# Substitutions in a minibinder against a DipZ domain protein

The target is a DipZ thioredoxin-like C-terminal domain-containing protein from Streptomyces, possibly a single domain of it. The binder is a 93-residue minibinder.

Starting design: MEFTREELRELAKKVLKEYLKNGGKKQDIKVKLGDKELLVKLVDIEIPEEPDGEVEVLGLFRDISSKESPFGPFILPLQIALSNEELEEIKNQ

Target: MDDLTADRTPEAYLSNLRIRGCVGTPLVDDKPTAYSFPQGSLPLDKLSLDGTWTAGYEHFVAGPDARLAFAYRAKNANLVLAGTGKVTVFVNGETTRTIDVSGSPTLYRLTDDRSARNAHLELRLDEGLQAYAFTFG

The starting design meets the target mainly through two strands and a loop. On binder strand 3, Leu58 and Leu60 lie against target Val80, Thr106 and Leu107. Binder residues 73 to 75 form part of a loop leading into strand 4, where Leu76, Pro77 and Gln79 continue the interface. Near the binder's N terminus, Glu2 and Arg5 form salt bridges with target Arg18 and Glu11, respectively.

Every structure and outcome here is a computational prediction without experimental confirmation. Each trial is compared with the parent sequence, meaning the best design so far.

## Trial 1: Gln79His

Binder Gln79, on strand 4, hydrogen-bonds to target Asn76, Asn78 and Thr135. With histidine there, the design underperforms in silico. The variant cannot be placed reliably on the target, but a rigid ring plausibly fails to reproduce the amide's bonds.

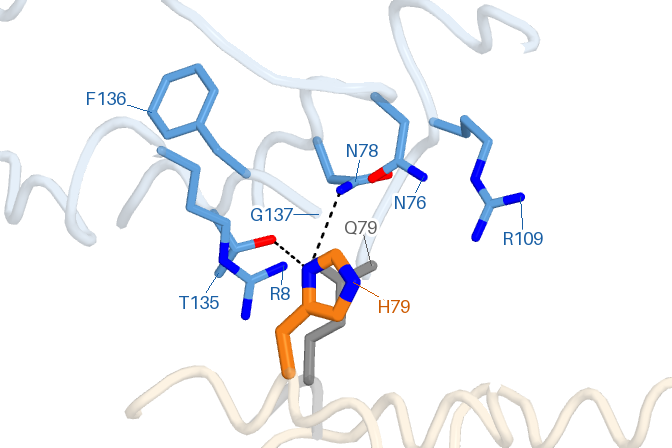
Gln79His near target Asn76, Asn78 and Thr135, with the old side chain gray, the new one orange and target residues blue. Each close-up shows one of several predicted models, with close polar atoms joined by dashes; the text goes by what most predictions agree on, which may be fewer bonds.

## Trial 2: Pro73Arg

Arginine replaces the binder's loop proline, which rests against target Glu58. The variant ties with the parent sequence, which is kept. Arg73 only grazes that glutamate: opposite charges can be neighbours without forming a salt bridge.

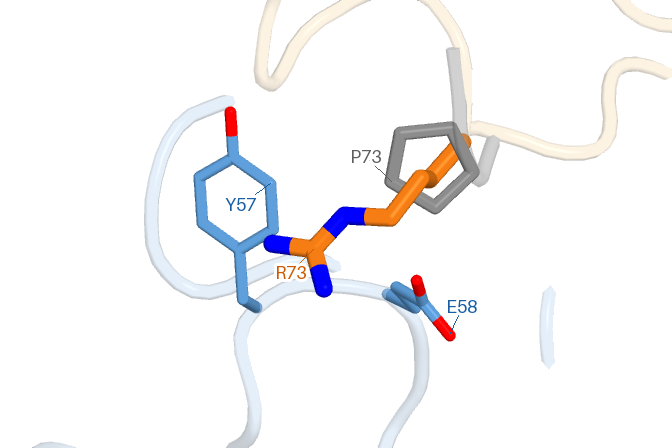
Pro73Arg beside target Tyr57 and Glu58.

## Trial 3: Phe74Asp

Phe74, in the same binder loop, contacts target Arg18, Tyr57 and Glu58. Aspartate performs about equally and is not retained. It forms a salt bridge with target Arg18, and binder Glu46 gains one with target Arg109, while binder Ile75 leaves target Tyr132. The new charge pairs may offset the lost packing.

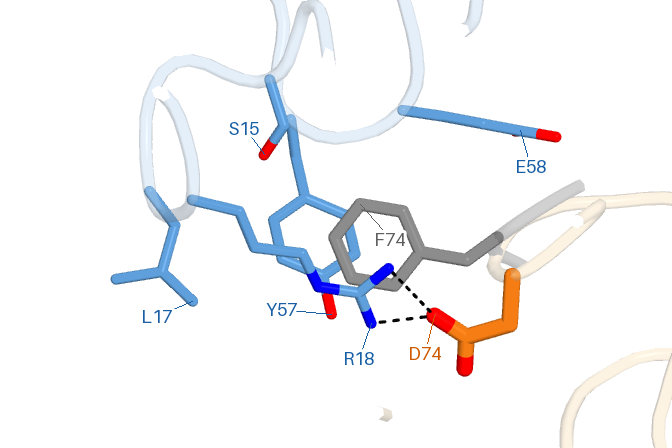
Phe74Asp with target Arg18, Tyr57 and Glu58.

## Trial 4: Gln79Thr

Threonine takes the place of binder Gln79, the partner of target Asn76, Asn78 and Thr135. This substitution underperforms in silico. No dependable pose emerges; threonine is polar, but probably too short to span those partners.

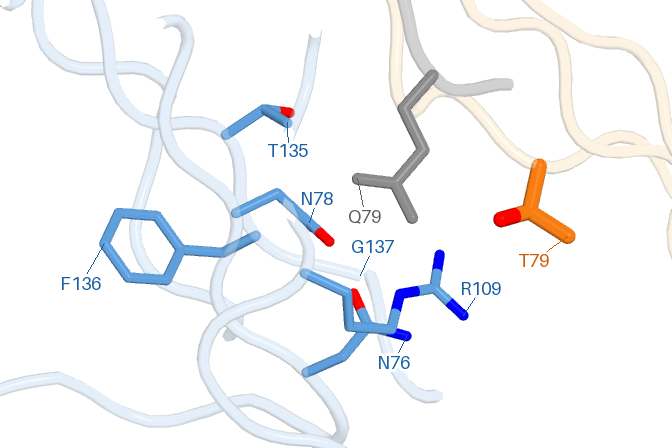
Gln79Thr laid onto the parent's pose, near target Asn76, Asn78 and Thr135.

## Trial 5: Glu56Lys

This substitution reverses the charge of binder Glu56, on strand 3, which only brushes target Arg109. In silico, the variant underperforms. Its placement is uncertain, though repulsion between lysine and that arginine is a reasonable guess.

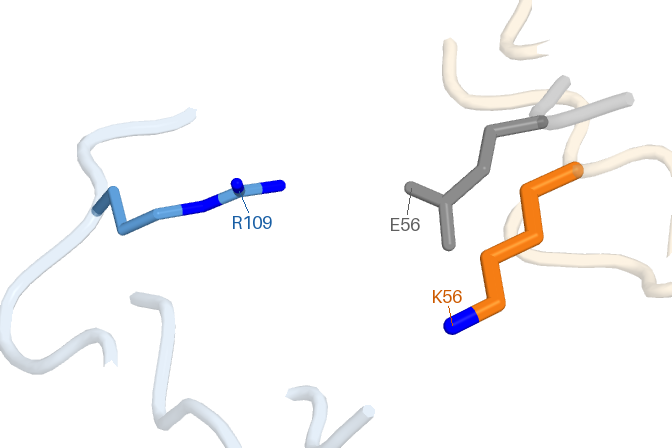
Glu56Lys beside target Arg109.

## Trial 6: Leu58Phe

Binder Leu58 sits against target Leu107 from strand 3. Exchanging it for phenylalanine gives a design that underperforms in silico. The new contacts are unresolved. Both side chains are hydrophobic, so size or shape is the likelier problem.

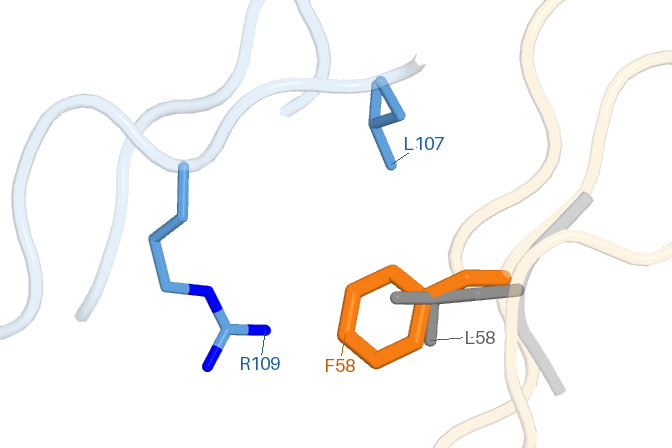
Leu58Phe with target Leu107 and Arg109.

## Trial 7: Ile75Tyr

Tyrosine replaces Ile75, a binder loop residue nestled against target Pro105 and Tyr132. The result underperforms the parent sequence in silico. The prediction settles on no clear arrangement, perhaps because a long phenolic side chain cannot fit where compact isoleucine does.

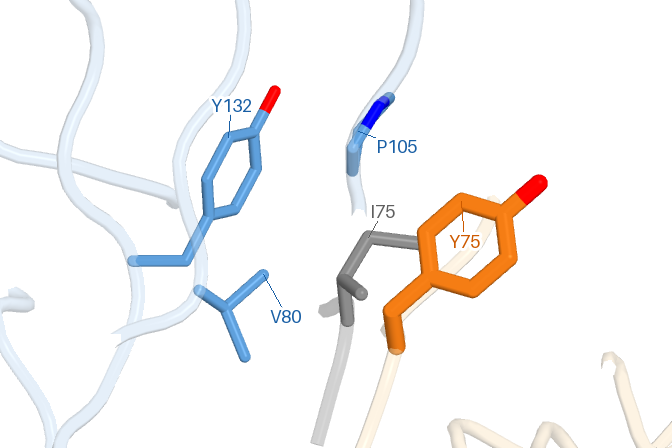
Ile75Tyr among target Val80, Pro105 and Tyr132.

## Trial 8: Gln79Leu

Besides hydrogen bonding, binder Gln79 presses against target Thr135. Leucine at this position underperforms in silico. No trustworthy pose is available, but leucine offers similar bulk without polar groups, suggesting that packing alone is insufficient.

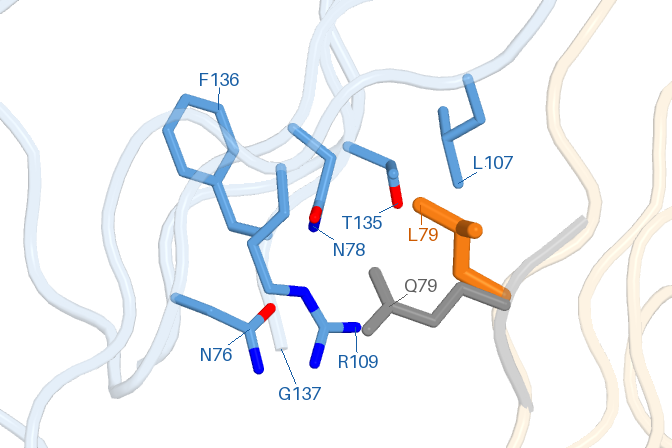
Gln79Leu overlaid on the parent's pose, near target Asn76, Asn78 and Thr135.

## Trial 9: Glu2Lys

Glu2, in the binder's N-terminal loop, pairs with target Arg18. When it becomes lysine, the design underperforms in silico. The complex is poorly defined; presumably an attraction has turned into a repulsion.

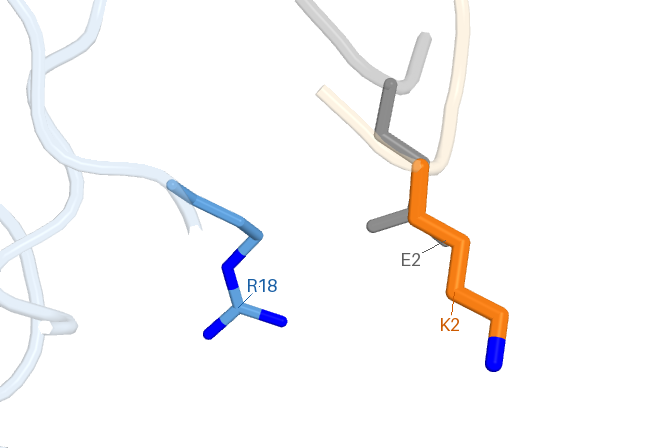
Glu2Lys beside target Arg18.

## Trial 10: Pro77Ala

Binder Pro77, on strand 4, lies over target Ala133 and Thr135. The alanine variant underperforms in silico and cannot be positioned with confidence. Removing the ring probably costs both nonpolar contact and backbone rigidity.

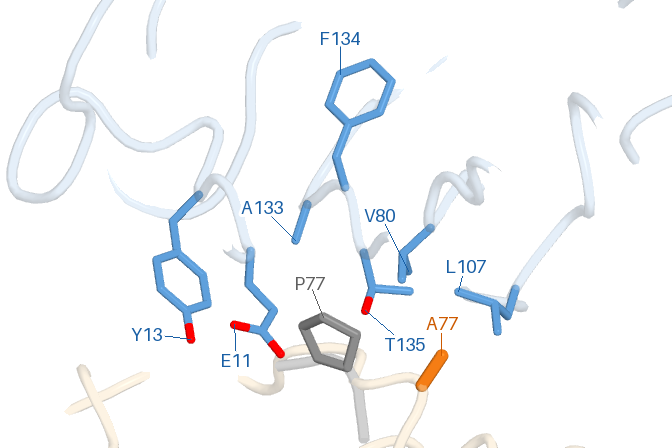
Pro77Ala laid onto the parent's pose, near target Tyr13, Ala133 and Thr135.

## Trial 11: Gln79Lys

Lysine puts a positive charge where binder Gln79 bonds to target Asn76, Asn78 and Thr135. It underperforms in silico, leaving the geometry in doubt. Lysine's side chain cannot accept hydrogen bonds, and nearby target Arg109 may repel it.

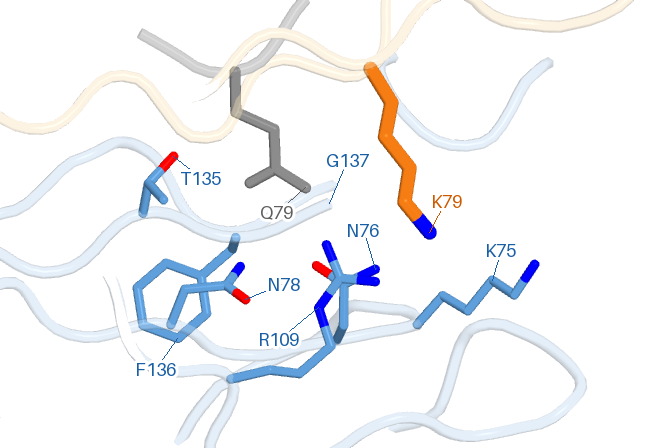
Gln79Lys overlaid on the parent's pose, near target Asn76, Asn78, Arg109 and Thr135.

## Trial 12: Leu60Tyr

On strand 3, binder Leu60 touches target Val80 and Thr106. Tyrosine leaves performance essentially unchanged, so leucine stays. The new side chain lies along target Pro105, Thr106 and Leu107 and hydrogen-bonds to the Pro105 backbone. The site seems to have room for a ring, but extra contacts need not bring a net gain.

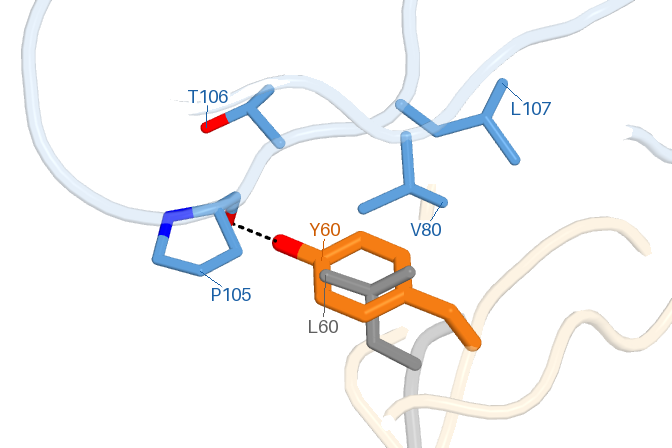
Leu60Tyr with target Val80, Pro105, Thr106 and Leu107.

## Trial 13: Leu76Met

Methionine replaces binder Leu76, which leans on target Tyr13 from strand 4. The variant outperforms in silico by a wide margin and becomes the parent sequence. Met76 only skims target Tyr13 and Arg18, and binder Leu60 loses its contact with target Val80, so the contacts do not explain the gain. Possibly a flexible, unbranched side chain lets its neighbours settle more comfortably.

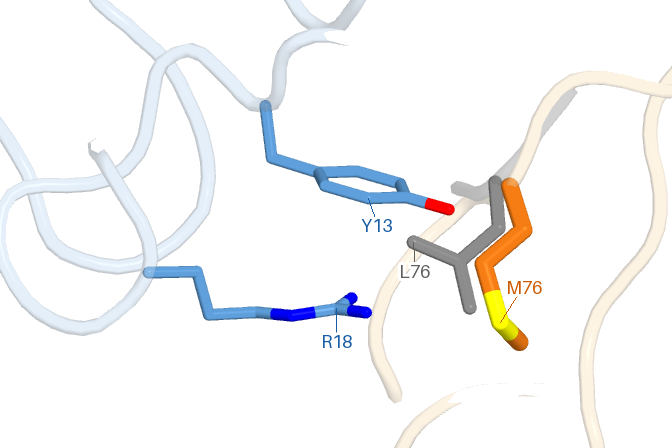
Leu76Met beside target Tyr13 and Arg18.

## Trial 14: Gly72Arg

Binder Gly72 is a loop residue with no persistent target contact. With arginine here, the design greatly underperforms the Met76 parent sequence in silico. No reliable pose results. The loop may need a backbone conformation that favors glycine, or may lack room for a large cation near target Arg18.

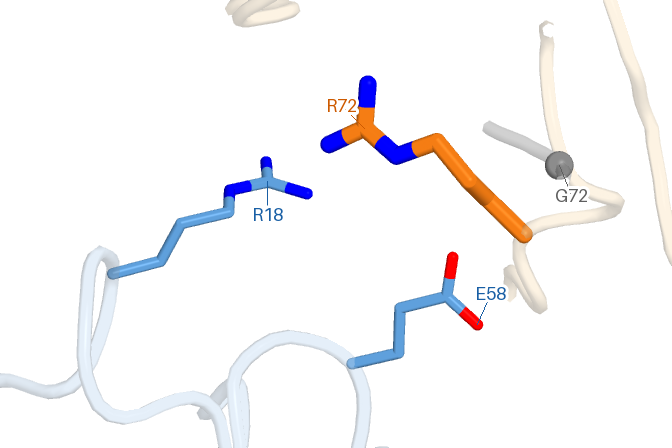
Gly72Arg laid onto the parent's pose, near target Arg18 and Glu58.

## Trial 15: Gln79His

In the Met76 parent sequence, binder Gln79 bonds to target Asn76, Asn78 and Thr135, plus the backbone of Gly137. Histidine underperforms in silico in this background too. Of those partners it keeps only Thr135, and binder Glu2 loses a salt bridge to target Arg20. This supports the inference that the ring cannot sustain glutamine's network.

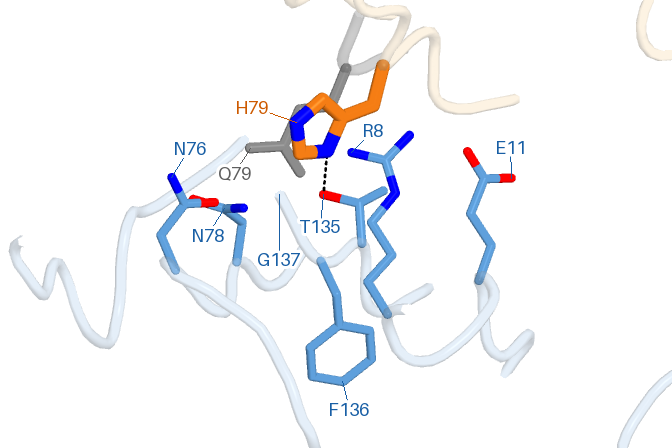
Gln79His with target Asn76, Asn78, Thr135 and Gly137.

## Trial 16: Leu58Phe

Phenylalanine replaces binder Leu58, still against target Leu107, now with binder Met76 present. The design underperforms heavily in silico and has no well-defined placement. Losses in both backgrounds suggest that this site accommodates an aromatic ring poorly.

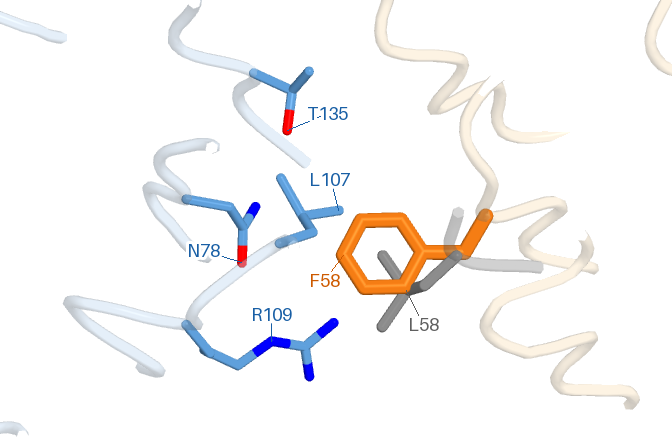
Leu58Phe near target Asn78, Leu107 and Arg109.

## Trial 17: Phe74Leu

Binder Phe74, whose ring meets target Arg18, Tyr57 and Glu58, becomes leucine. In silico, this variant far outperforms the parent sequence, and Leu74 is carried forward with Met76. Leucine keeps contact with target Arg18 and Tyr57, while the backbone of binder Pro70 gains a hydrogen bond to that tyrosine. Since aspartate is also tolerated, the ring appears dispensable. Leucine may preserve nonpolar contact while letting the loop fit better.

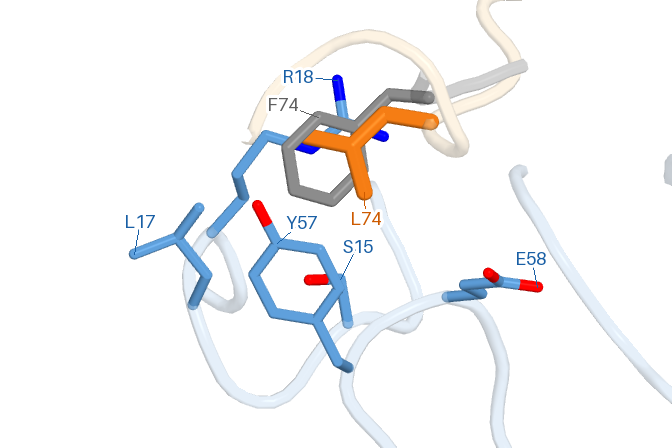
Phe74Leu with target Arg18, Tyr57 and Glu58.

## Trial 18: Leu8Lys

Leu8, on binder helix 1, makes marginal contact with target Glu11. Lysine performs on a par with the parent sequence and is not adopted. It forms a salt bridge with that glutamate, and binder Phe71 and Leu74 pick up target Tyr57 and Glu58, respectively. Meanwhile binder Leu60 and Pro73 lose packing contacts and Pro70 loses its hydrogen bond, so the changes may cancel.

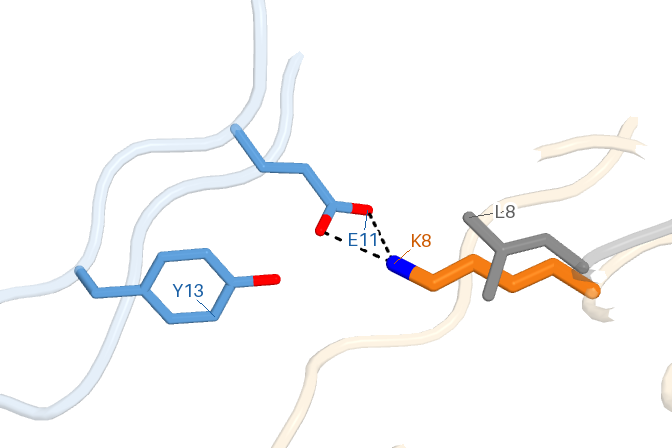
Leu8Lys beside target Glu11 and Tyr13.

## Trial 19: Gln79Glu

Binder Gln79 now bonds to target Asn76, Asn78 and Thr135 and to the backbone of Phe136 and Gly137. Glutamate, nearly identical in shape, underperforms sharply in silico. It trades that network for a salt bridge with target Arg109. Among other shifts, binder Arg5 gains a salt bridge with target Glu11, and binder Pro70 loses its bond to target Tyr57. A carboxylate cannot donate hydrogen bonds, which probably explains why shape is not enough.

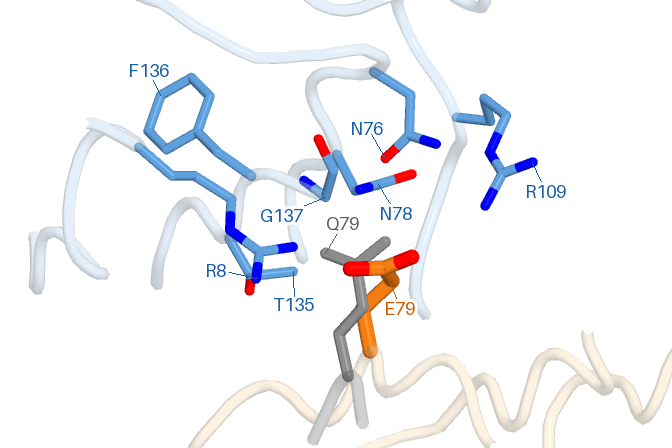
Gln79Glu with target Asn76, Asn78, Arg109 and Thr135.

## What this target wants from a binder

The best design of the series is Phe74Leu/Leu76Met, which far outperforms the start in silico and has a confidently predicted interface.

Final sequence: MEFTREELRELAKKVLKEYLKNGGKKQDIKVKLGDKELLVKLVDIEIPEEPDGEVEVLGLFRDISSKESPFGPLIMPLQIALSNEELEEIKNQ

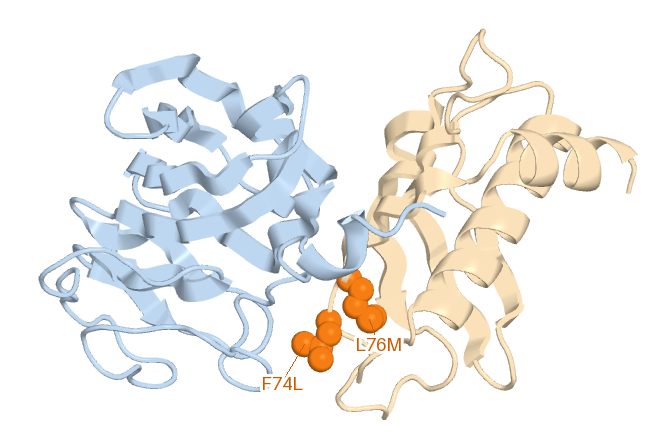
The final complex, with the target pale blue, the binder pale orange and the Phe74Leu/Leu76Met side chains as orange spheres.

The predictions favor glutamine at binder position 79, where an amide can both donate and accept hydrogen bonds among target Asn76, Asn78, Thr135 and the nearby backbone. Histidine, threonine, leucine, lysine and glutamate all fare worse.

Around that polar anchor, they favor moderately sized nonpolar binder residues: Leu58 against target Leu107, Leu74 against target Arg18 and Tyr57, Ile75 against target Pro105 and Tyr132, Met76 against target Tyr13, and Pro77 over target Ala133 and Thr135. The aromatic residues tried at binder positions 58, 74 and 75 rank lower, as does alanine at 77, although position 60 tolerates tyrosine.

Finally, the predictions favor keeping binder Glu2 and Glu56, which pair with target Arg20 and Arg109 in the final model, and avoiding lysine at either site or arginine in place of Gly72. An added salt bridge does not by itself promise stronger predicted binding, especially when it displaces a hydrogen-bond network.